# Mutating a minibinder against a phage tail assembly chaperone

The target is a phage tail assembly chaperone from Nitrosomonas eutropha, or possibly one domain of it. Its binding site is mostly helical and mixes aliphatic side chains with charged and polar ones.

Target sequence: MLISIESLKTQGGFSDKPVKRTITWRQSDEEFTGDVYVRPLSYASAVADLRSINDDLDPVASRIASSITDEQGKPIFTVQDITGEADPDRGALNGSLTIALLNVIAEVNGLGKQQS

Starting binder, 75 residues: SRRELRARLERLFLQVLAFYISGSDYVDDAIEYLARNVPPGARDATRDFMRENTEKITAMNYDEYFDEFMRLVEN

Predicted structure:
Amino acid sequence: MLISIESLKTQGGFSDKPVKRTITWRQSDEEFTGDVYVRPLSYASAVADLRSINDDLDPVASRIASSITDEQGKPIFTVQDITGEADPDRGALNGSLTIALLNVIAEVNGLGKQQS
Amino acid sequence: SRRELRARLERLFLQVLAFYISGSDYVDDAIEYLARNVPPGARDATRDFMRENTEKITAMNYDEYFDEFMRLVEN
């Protein structure tokens, strides 16, 4: 194969292209399934977000907001969407969904403990 | 209020899980911070609960484990 920008785009040779993943979570004893695009974490964002112990979810919310995107890599959540500050009647993102998003982010980025 | 306490503890609970999922070196620090925010009588149980269960919680069954944690704290 001749290496070129176009052939690498076709193969997924650029490391920061969003990756499509299917996630599943439970809410009120119902199981939900959805597709998301996951953008690789920047090192600075990942390190800064998870070095400090906080009283709120802002670092966790920032990781999700920066990593979960549309197909073009544009974030689909704000930090306030996740923390619940965007809409008091809606509240914070569901805990099970939050964990599912963090798990898929970790999978795409090769983080956390390996399953053998 | 009780609603406010539950919301705050859920945020700290999720912080521990996020650190674990991400492979952070600071998981034990996050557990300790959570423990310092529960009543003194529940602190040892909180540390034990999180050390024993964090891996299972991140794999599945978040709601069941958080409810069990809240019962432990409110006991």
């Amino acid at each position: 194969m001749l290496i070129s920008i176009e052939s690498l785009k076709t193969q997924g040779g650029f490391s920061d292209k969003p990756v499509k993943r299917t996630i599943t979570w439970r809410q009120s004893d119902e199981e939900f399934t959805g597709d998301v695009y996951v953008r690789p974490l920047s090192y600075a964002s990942a390190v800064a977000d998870l070095r400090s112990i906080n009283d709120d979810l802002d670092p966790v919310a920032s990781r999700i907001a920066s990593s979960i995107t549309d197909e073009q890599g544009k974030p689909i959540f704000t930090v306030q969407d996740i923390t619940g500050e965007a809409d008091p009647d809606r509240g914070a993102l569901n805990g099970s969904l939050t964990i599912a998003l963090l798990n898929v982010i970790a999978e795409v980025n090769g983080l956390g403990k390996q399953q053998s | 209020s009780r609603r406010e306490l539950r919301a705050r503890l859920e945020r700290l609970f999720l912080q521990v899980l996020a650190f674990y999922i991400s492979g952070s070196d600071y998981v034990d620090d996050a557990i300790e911070y959570l423990a310092r925010n529960v009543p003194p009588g529940a602190r040892d149980a909180t540390r034990d609960f999180m050390r024993e269960n964090t891996e299972k919680i991140t794999a599945m069954n978040y709601d069941e484990y958080f409810d069990e944690f809240m019962r432990l704290v409110e006991n």

Initially, the binder's first helix lays L14, L17 and I21 against target I99, and A18 against target V60. Its second helix meets the target around I53, while Y62 on its fourth rests on target G95, S96 and I99.

All structures here are predicted, and each effect comes from comparing computed interfaces, not from measurement. Every variant is built on the incumbent, the best design so far, and mutations always refer to the binder.

## 1. A18R and Y33T

Carrying A18R and Y33T, the modelled complex appears far less stable than the starting one. The arginine reaches target P59, V60 and L102 but brings its positive charge near target R63. The threonine gives up the tyrosine's contacts with target I53, N54 and D55. Repulsion is a plausible cause, though this pair alone cannot assign blame.

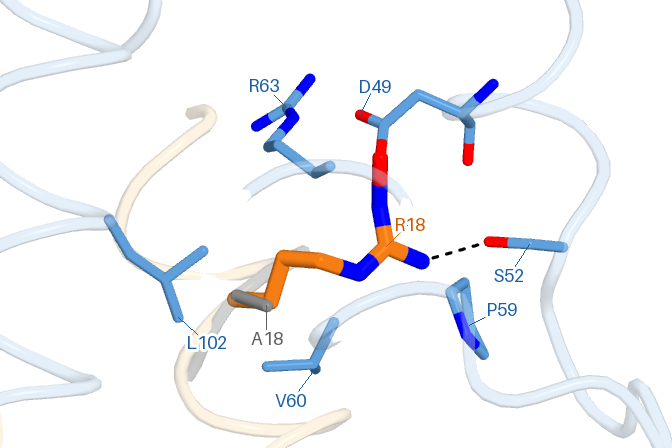
A18R near target V60, R63 and L102, with the old side chain gray, the new one orange and target residues blue. Throughout, dashed lines are the polar contacts of just the one model drawn; a bond that most other predictions lack is treated as absent in the text.

## 2. Y33T

The predicted effect of Y33T alone is that binding gets neither stronger nor weaker. Threonine only grazes target I53, and the hydrogen bond to target D55 goes, while binder R11 gains a salt bridge to target D58. This points to A18R as the main liability in the previous pair.

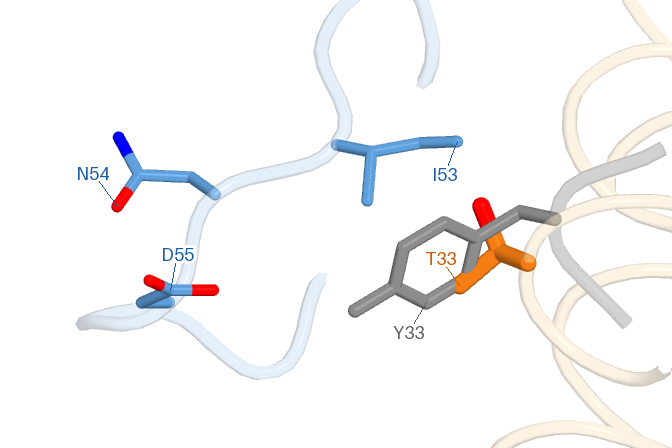
Y33T beside target I53, N54 and D55.

## 3. Y33L

Given Y33L, the binder is expected to hold the target about as well as before. Leucine is more hydrophobic than threonine, yet it merely brushes target I53 and D55, so the tyrosine's closer fit again looks dispensable.

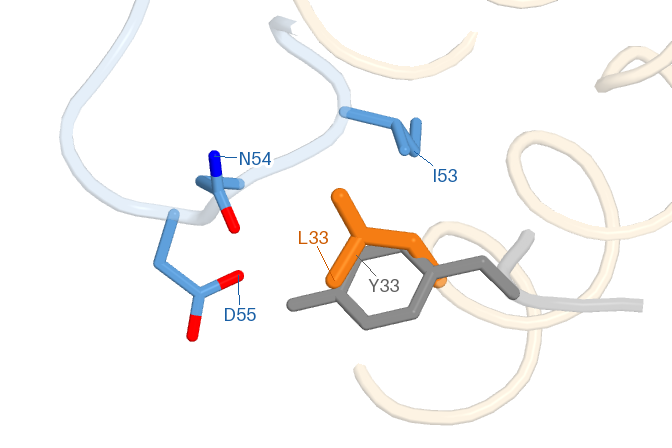
Y33L with target I53, N54 and D55.

## 4. Y33D

The Y33D variant is predicted to bind on par with the incumbent. Aspartate makes no lasting contact with the target. An acid might be expected to repel target D55, but this one is perhaps too short to come near it.

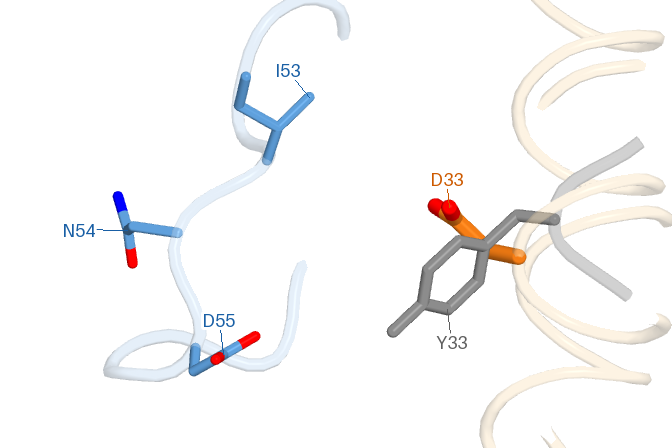
Y33D and target residues I53, N54 and D55.

## 5. R11Y and L14Y

With R11Y and L14Y, the computed complex looks much less stable. Position 11 trades target L57 and a hydrogen bond to the D55 backbone for packing on target T83. Position 14 leaves target L57 and I99 for G95 and T98, hydrogen-bonding to the L93 and G95 backbones. Binder I21 also loses target I99, suggesting that the two rings together shift how the helix sits.

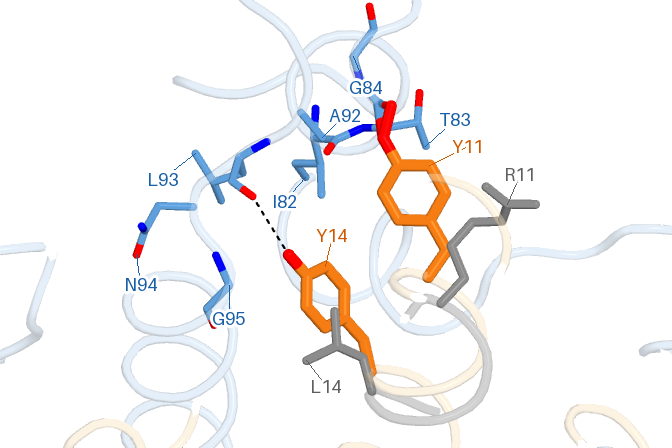
R11Y and L14Y with target T83, L93 and G95.

## 6. Y33I

The expected effect of Y33I is little change in binding. Isoleucine keeps the packing against target I53 but not the contacts with N54 and D55. Position 33 seems to tolerate very different side chains, and the starting design remains the incumbent.

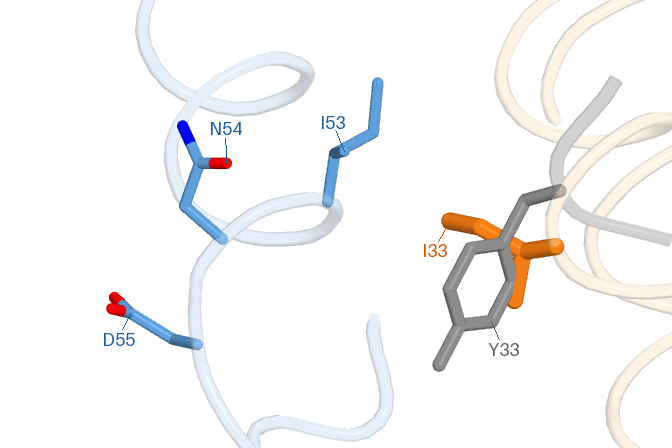
Y33I alongside target I53, N54 and D55.

## 7. A18V

If the binder takes A18V, it is predicted to bind far worse. Alanine sits against target V60, whereas with valine the binder cannot be placed reliably, so there are no new contacts to explain the result. A side chain that branches next to the backbone may crowd this spot or strain the helix.

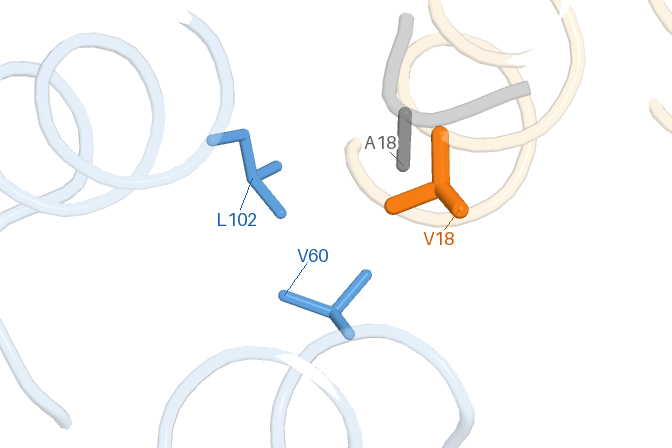
A18V with target V60 and L102.

## 8. R11A and T58K

The variant with R11A and T58K is predicted to bind much more weakly. In the incumbent, binder R11 lies on target L57 and hydrogen-bonds to the D55 backbone, while the backbone of binder T58 bonds to target N103. Alanine lacks the arginine's reach, but the new complex is too uncertain to interpret, and either mutation could be responsible.

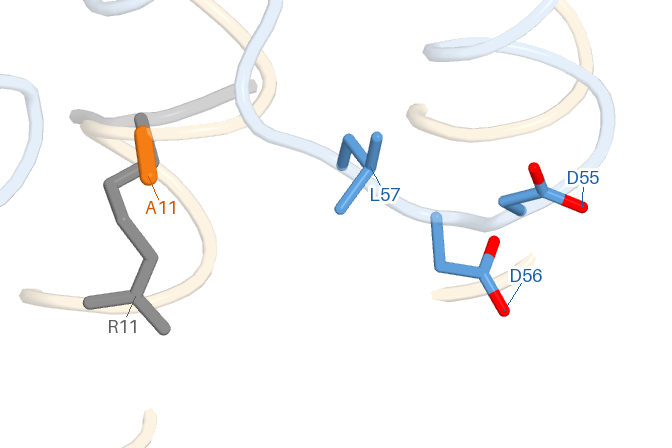
R11A with target D55, D56 and L57.

## 9. D29V and E64H

Carrying D29V and E64H, the predicted complex appears far less stable. Binder D29 had rested on target I53, and binder E64 had formed a salt bridge with target R26. Neither replacement keeps a steady contact, even though valine might seem a natural partner for isoleucine. The two losses cannot be weighed separately.

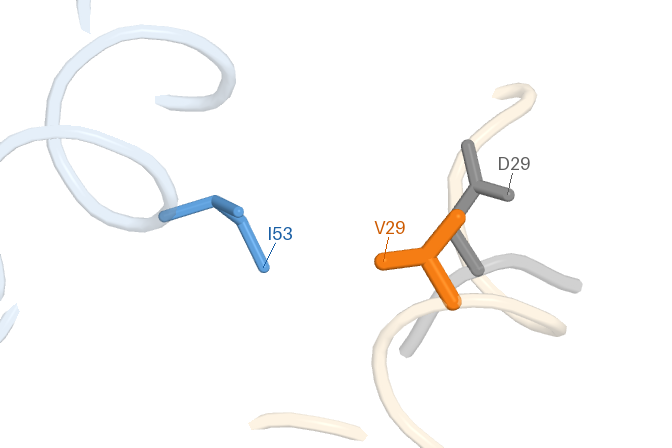
D29V and target I53.

## 10. A18H

The predicted effect of A18H is stronger binding, and this variant becomes the incumbent. Where alanine touched only target V60, histidine also reaches L50, R63 and L102. Binder S22 exchanges its hydrogen bond to target R63 for a backbone pairing with target G112. Histidine plausibly fills this pocket without arginine's full charge or valine's early branching.

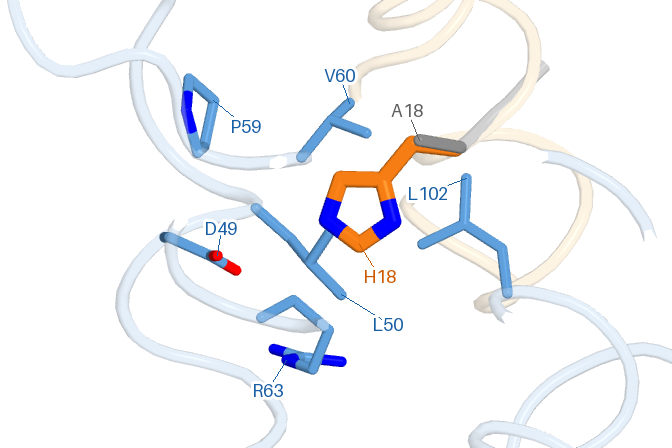
A18H among target L50, V60, R63 and L102.

## 11. Y26L and Y33K

Given Y26L and Y33K, the binder is predicted to bind better, and both are carried forward. Position 26 moves from target R51 to D49, L50 and I53, a more aliphatic patch suited to leucine. Position 33 swaps packing on target I53 for a hydrogen bond to the target's S52 backbone.

The first helix adjusts too: binder H18 and F19 gain target P59, while binder R8, R11 and Q15 lose polar links to target N54 and D55. Neither mutation can be credited alone.

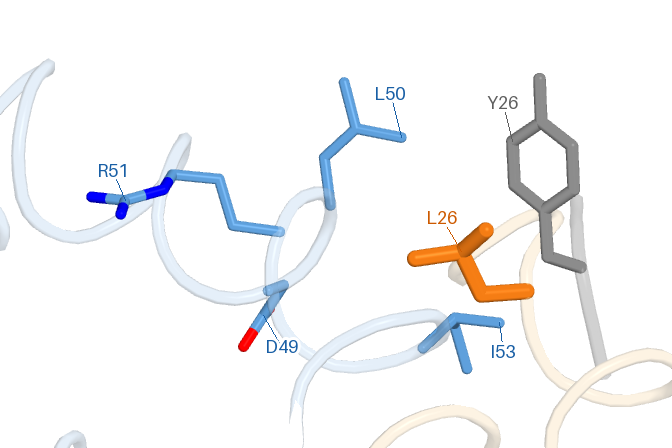
Y26L with target D49, L50, R51 and I53.

## 12. Q15R and L26K

The variant with Q15R and L26K is expected to bind about as well as the incumbent, which stays. Arginine lies against target P59 just as glutamine did, while lysine abandons the leucine's patch around target L50. Binder H18 loses a hydrogen bond it had acquired to target D49, but a new salt bridge from binder K33 to target D55 may compensate.

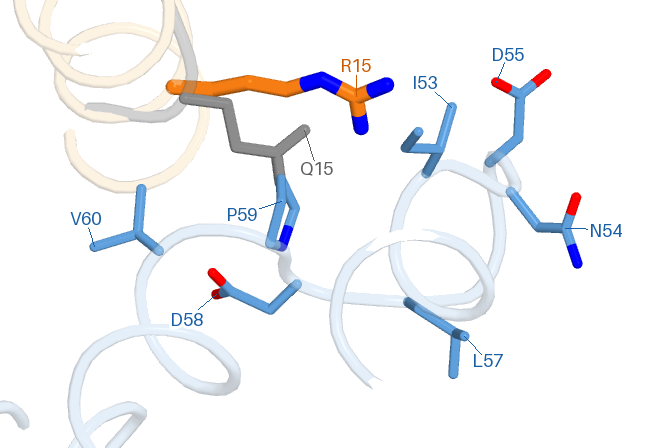
Q15R near target D58, P59 and V60.

## 13. H18W

With H18W, the modelled complex appears less stable than the incumbent. Tryptophan keeps target V60, R63 and L102 and extends to L111, but loses P59 and the hydrogen bond to D49. Extra bulk seems a poor exchange for histidine's fit at the polar edge of the pocket.

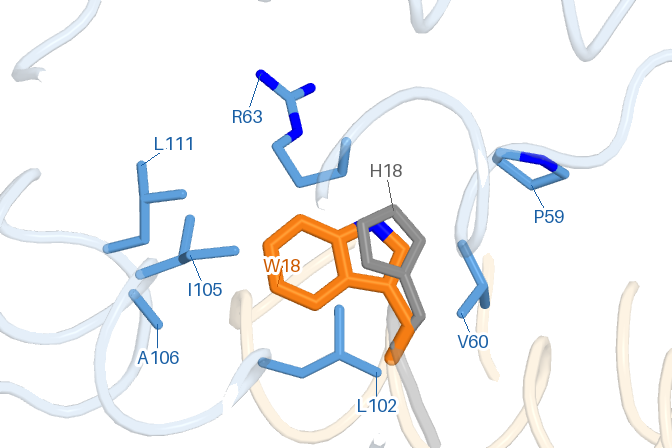
H18W among target V60, R63, L102 and L111.

## 14. Q15M and M60Q

The predicted effect of Q15M with M60Q is that binding gets stronger, making this the new incumbent. Methionine at 15 keeps the contact with target P59. At 60, where methionine had no regular partner, glutamine hydrogen-bonds to both backbone and side chain of target T24.

Next door, binder A59 settles on target W25 and A100 and pairs its backbone with that of target R26, while binder T58 releases target N103. Fastening this loop to the target's strand is an attractive explanation, although Q15M may contribute as well.

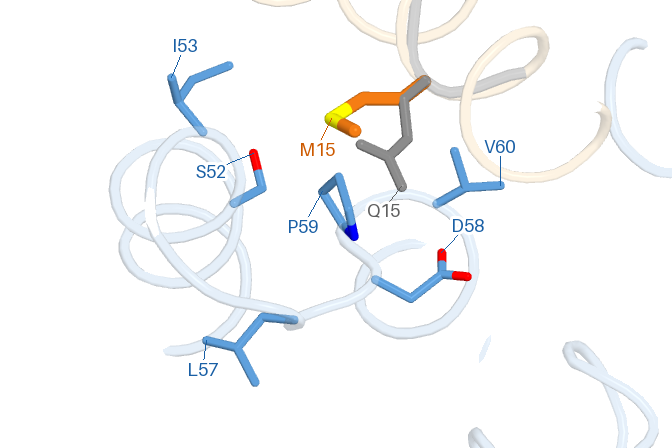
Q15M near target D58, P59 and V60.

## 15. Y62W

If the binder is given Y62W, it is expected to bind much the same, so the tyrosine stays. Both rings cover target G95, S96 and I99. The larger one finds no new partner, and the surrounding interface shows a mix of gains and losses.

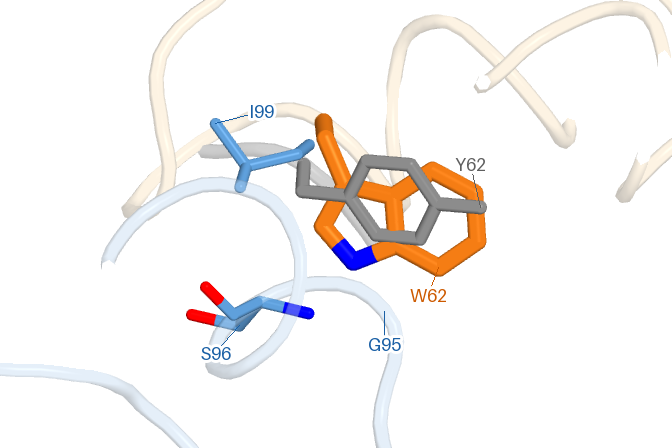
Y62W against target G95, S96 and I99.

## 16. R11I and H18K

The variant with R11I and H18K is predicted to bind more weakly than the incumbent. Isoleucine forfeits the salt bridge to target D58. Lysine keeps histidine's packing partners and forms a salt bridge with target D49, but places its charge near target R63. That echoes A18R, though R11I may share the cost.

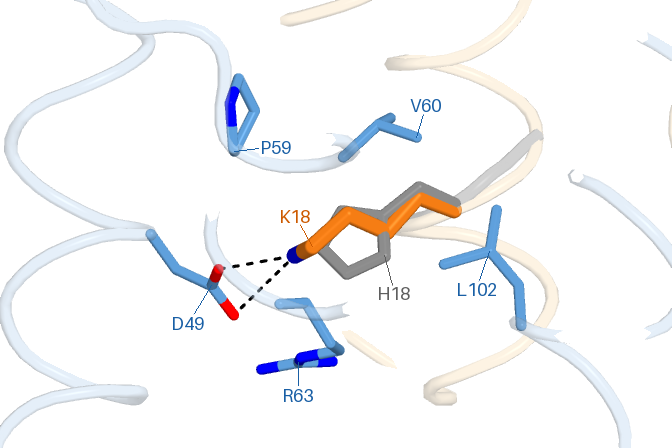
H18K with target D49, P59, V60, R63 and L102.

## 17. F19H

Carrying F19H, the computed complex appears as stable as the incumbent, which is retained. Histidine stays against target D49 and exchanges phenylalanine's packing on target P59 for a hydrogen bond to target S52, apparently an even trade.

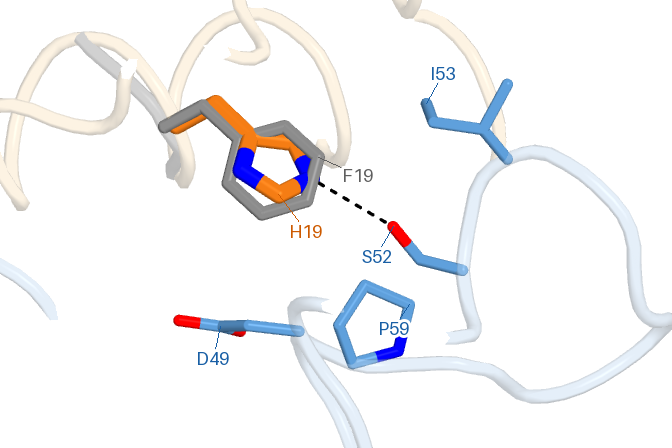
F19H beside target D49, S52, I53 and P59.

## 18. L14W and H18Q

The expected effect of L14W with H18Q is no real change in binding, and neither is kept. Tryptophan retains target T98 and trades I99 for V60, L93 and G95. Glutamine preserves histidine's hydrogen bond to target D49 and its packing on V60, R63 and L102, and bonds to the P59 backbone. It looks like a reasonable neutral substitute, although the two mutations could be offsetting each other.

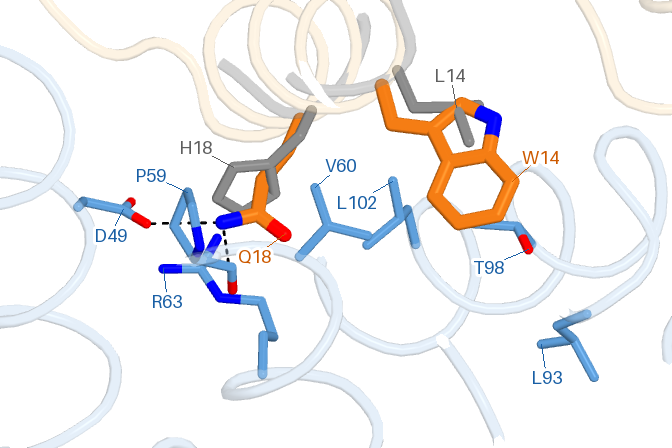
L14W and H18Q with target D49, V60, R63, L93, T98 and L102.

## 19. Q60W and D63R

Given Q60W and D63R, the binder is expected to bind about equally well, so the incumbent stands. Tryptophan loses the hydrogen bonds to target T24 but lies on target R26 and E31, with its backbone bonded to R26, perhaps holding the same strand another way. Position 63 only skims the target with either charge.

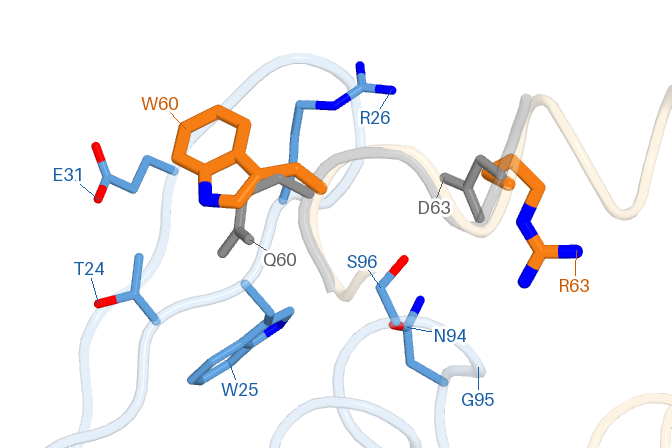
Q60W and D63R with target T24, R26, E31 and S96.

## The final design and what the target favors

The best design is variant 14, which carries Q15M, A18H, Y26L, Y33K and M60Q. It is predicted to bind far better than the start, and its interface is modelled with confidence.

Final sequence: SRRELRARLERLFLMVLHFYISGSDLVDDAIEKLARNVPPGARDATRDFMRENTEKITAQNYDEYFDEFMRLVEN

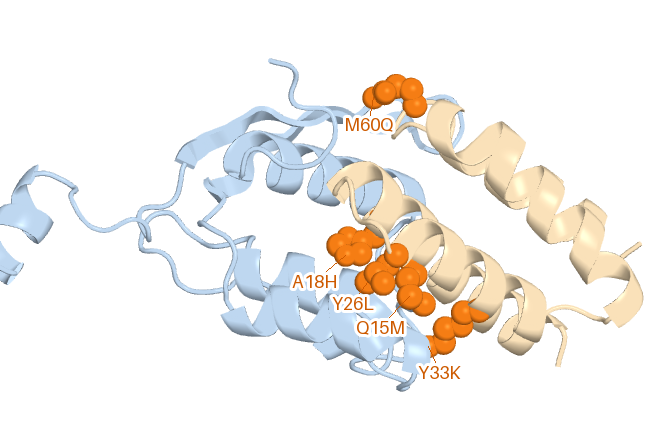
The whole final complex, with the target pale blue, the binder pale orange and side chains that differ from the start as orange spheres.

The predictions most clearly favor a medium-sized, neutral, polar side chain at binder position 18, packing against target P59, V60, R63 and L102 and hydrogen-bonding to D49. Histidine is best supported, and glutamine may serve. Valine and tryptophan are disfavored, as, probably, is positive charge so close to target R63.

Around that pocket, the favored design keeps hydrophobic L14, L17, I21 and Y62 over target I99, and M15 and F19 on target P59. Its second helix sets L26 on target L50 and D29 on target I53, with K33 bonding to the target backbone. Its loop holds the target's T24 to R26 strand through a small A59 and a hydrogen-bonding Q60.

Binder position 33 is permissive, and tryptophan brings no predicted gain in the variants that place it at 14, 60 or 62. Binder R11, which ends up paired with target D58, is prudent to keep: every variant replacing it is predicted to bind worse, though each carries a second mutation. The predictions likewise argue against combining D29V with E64H.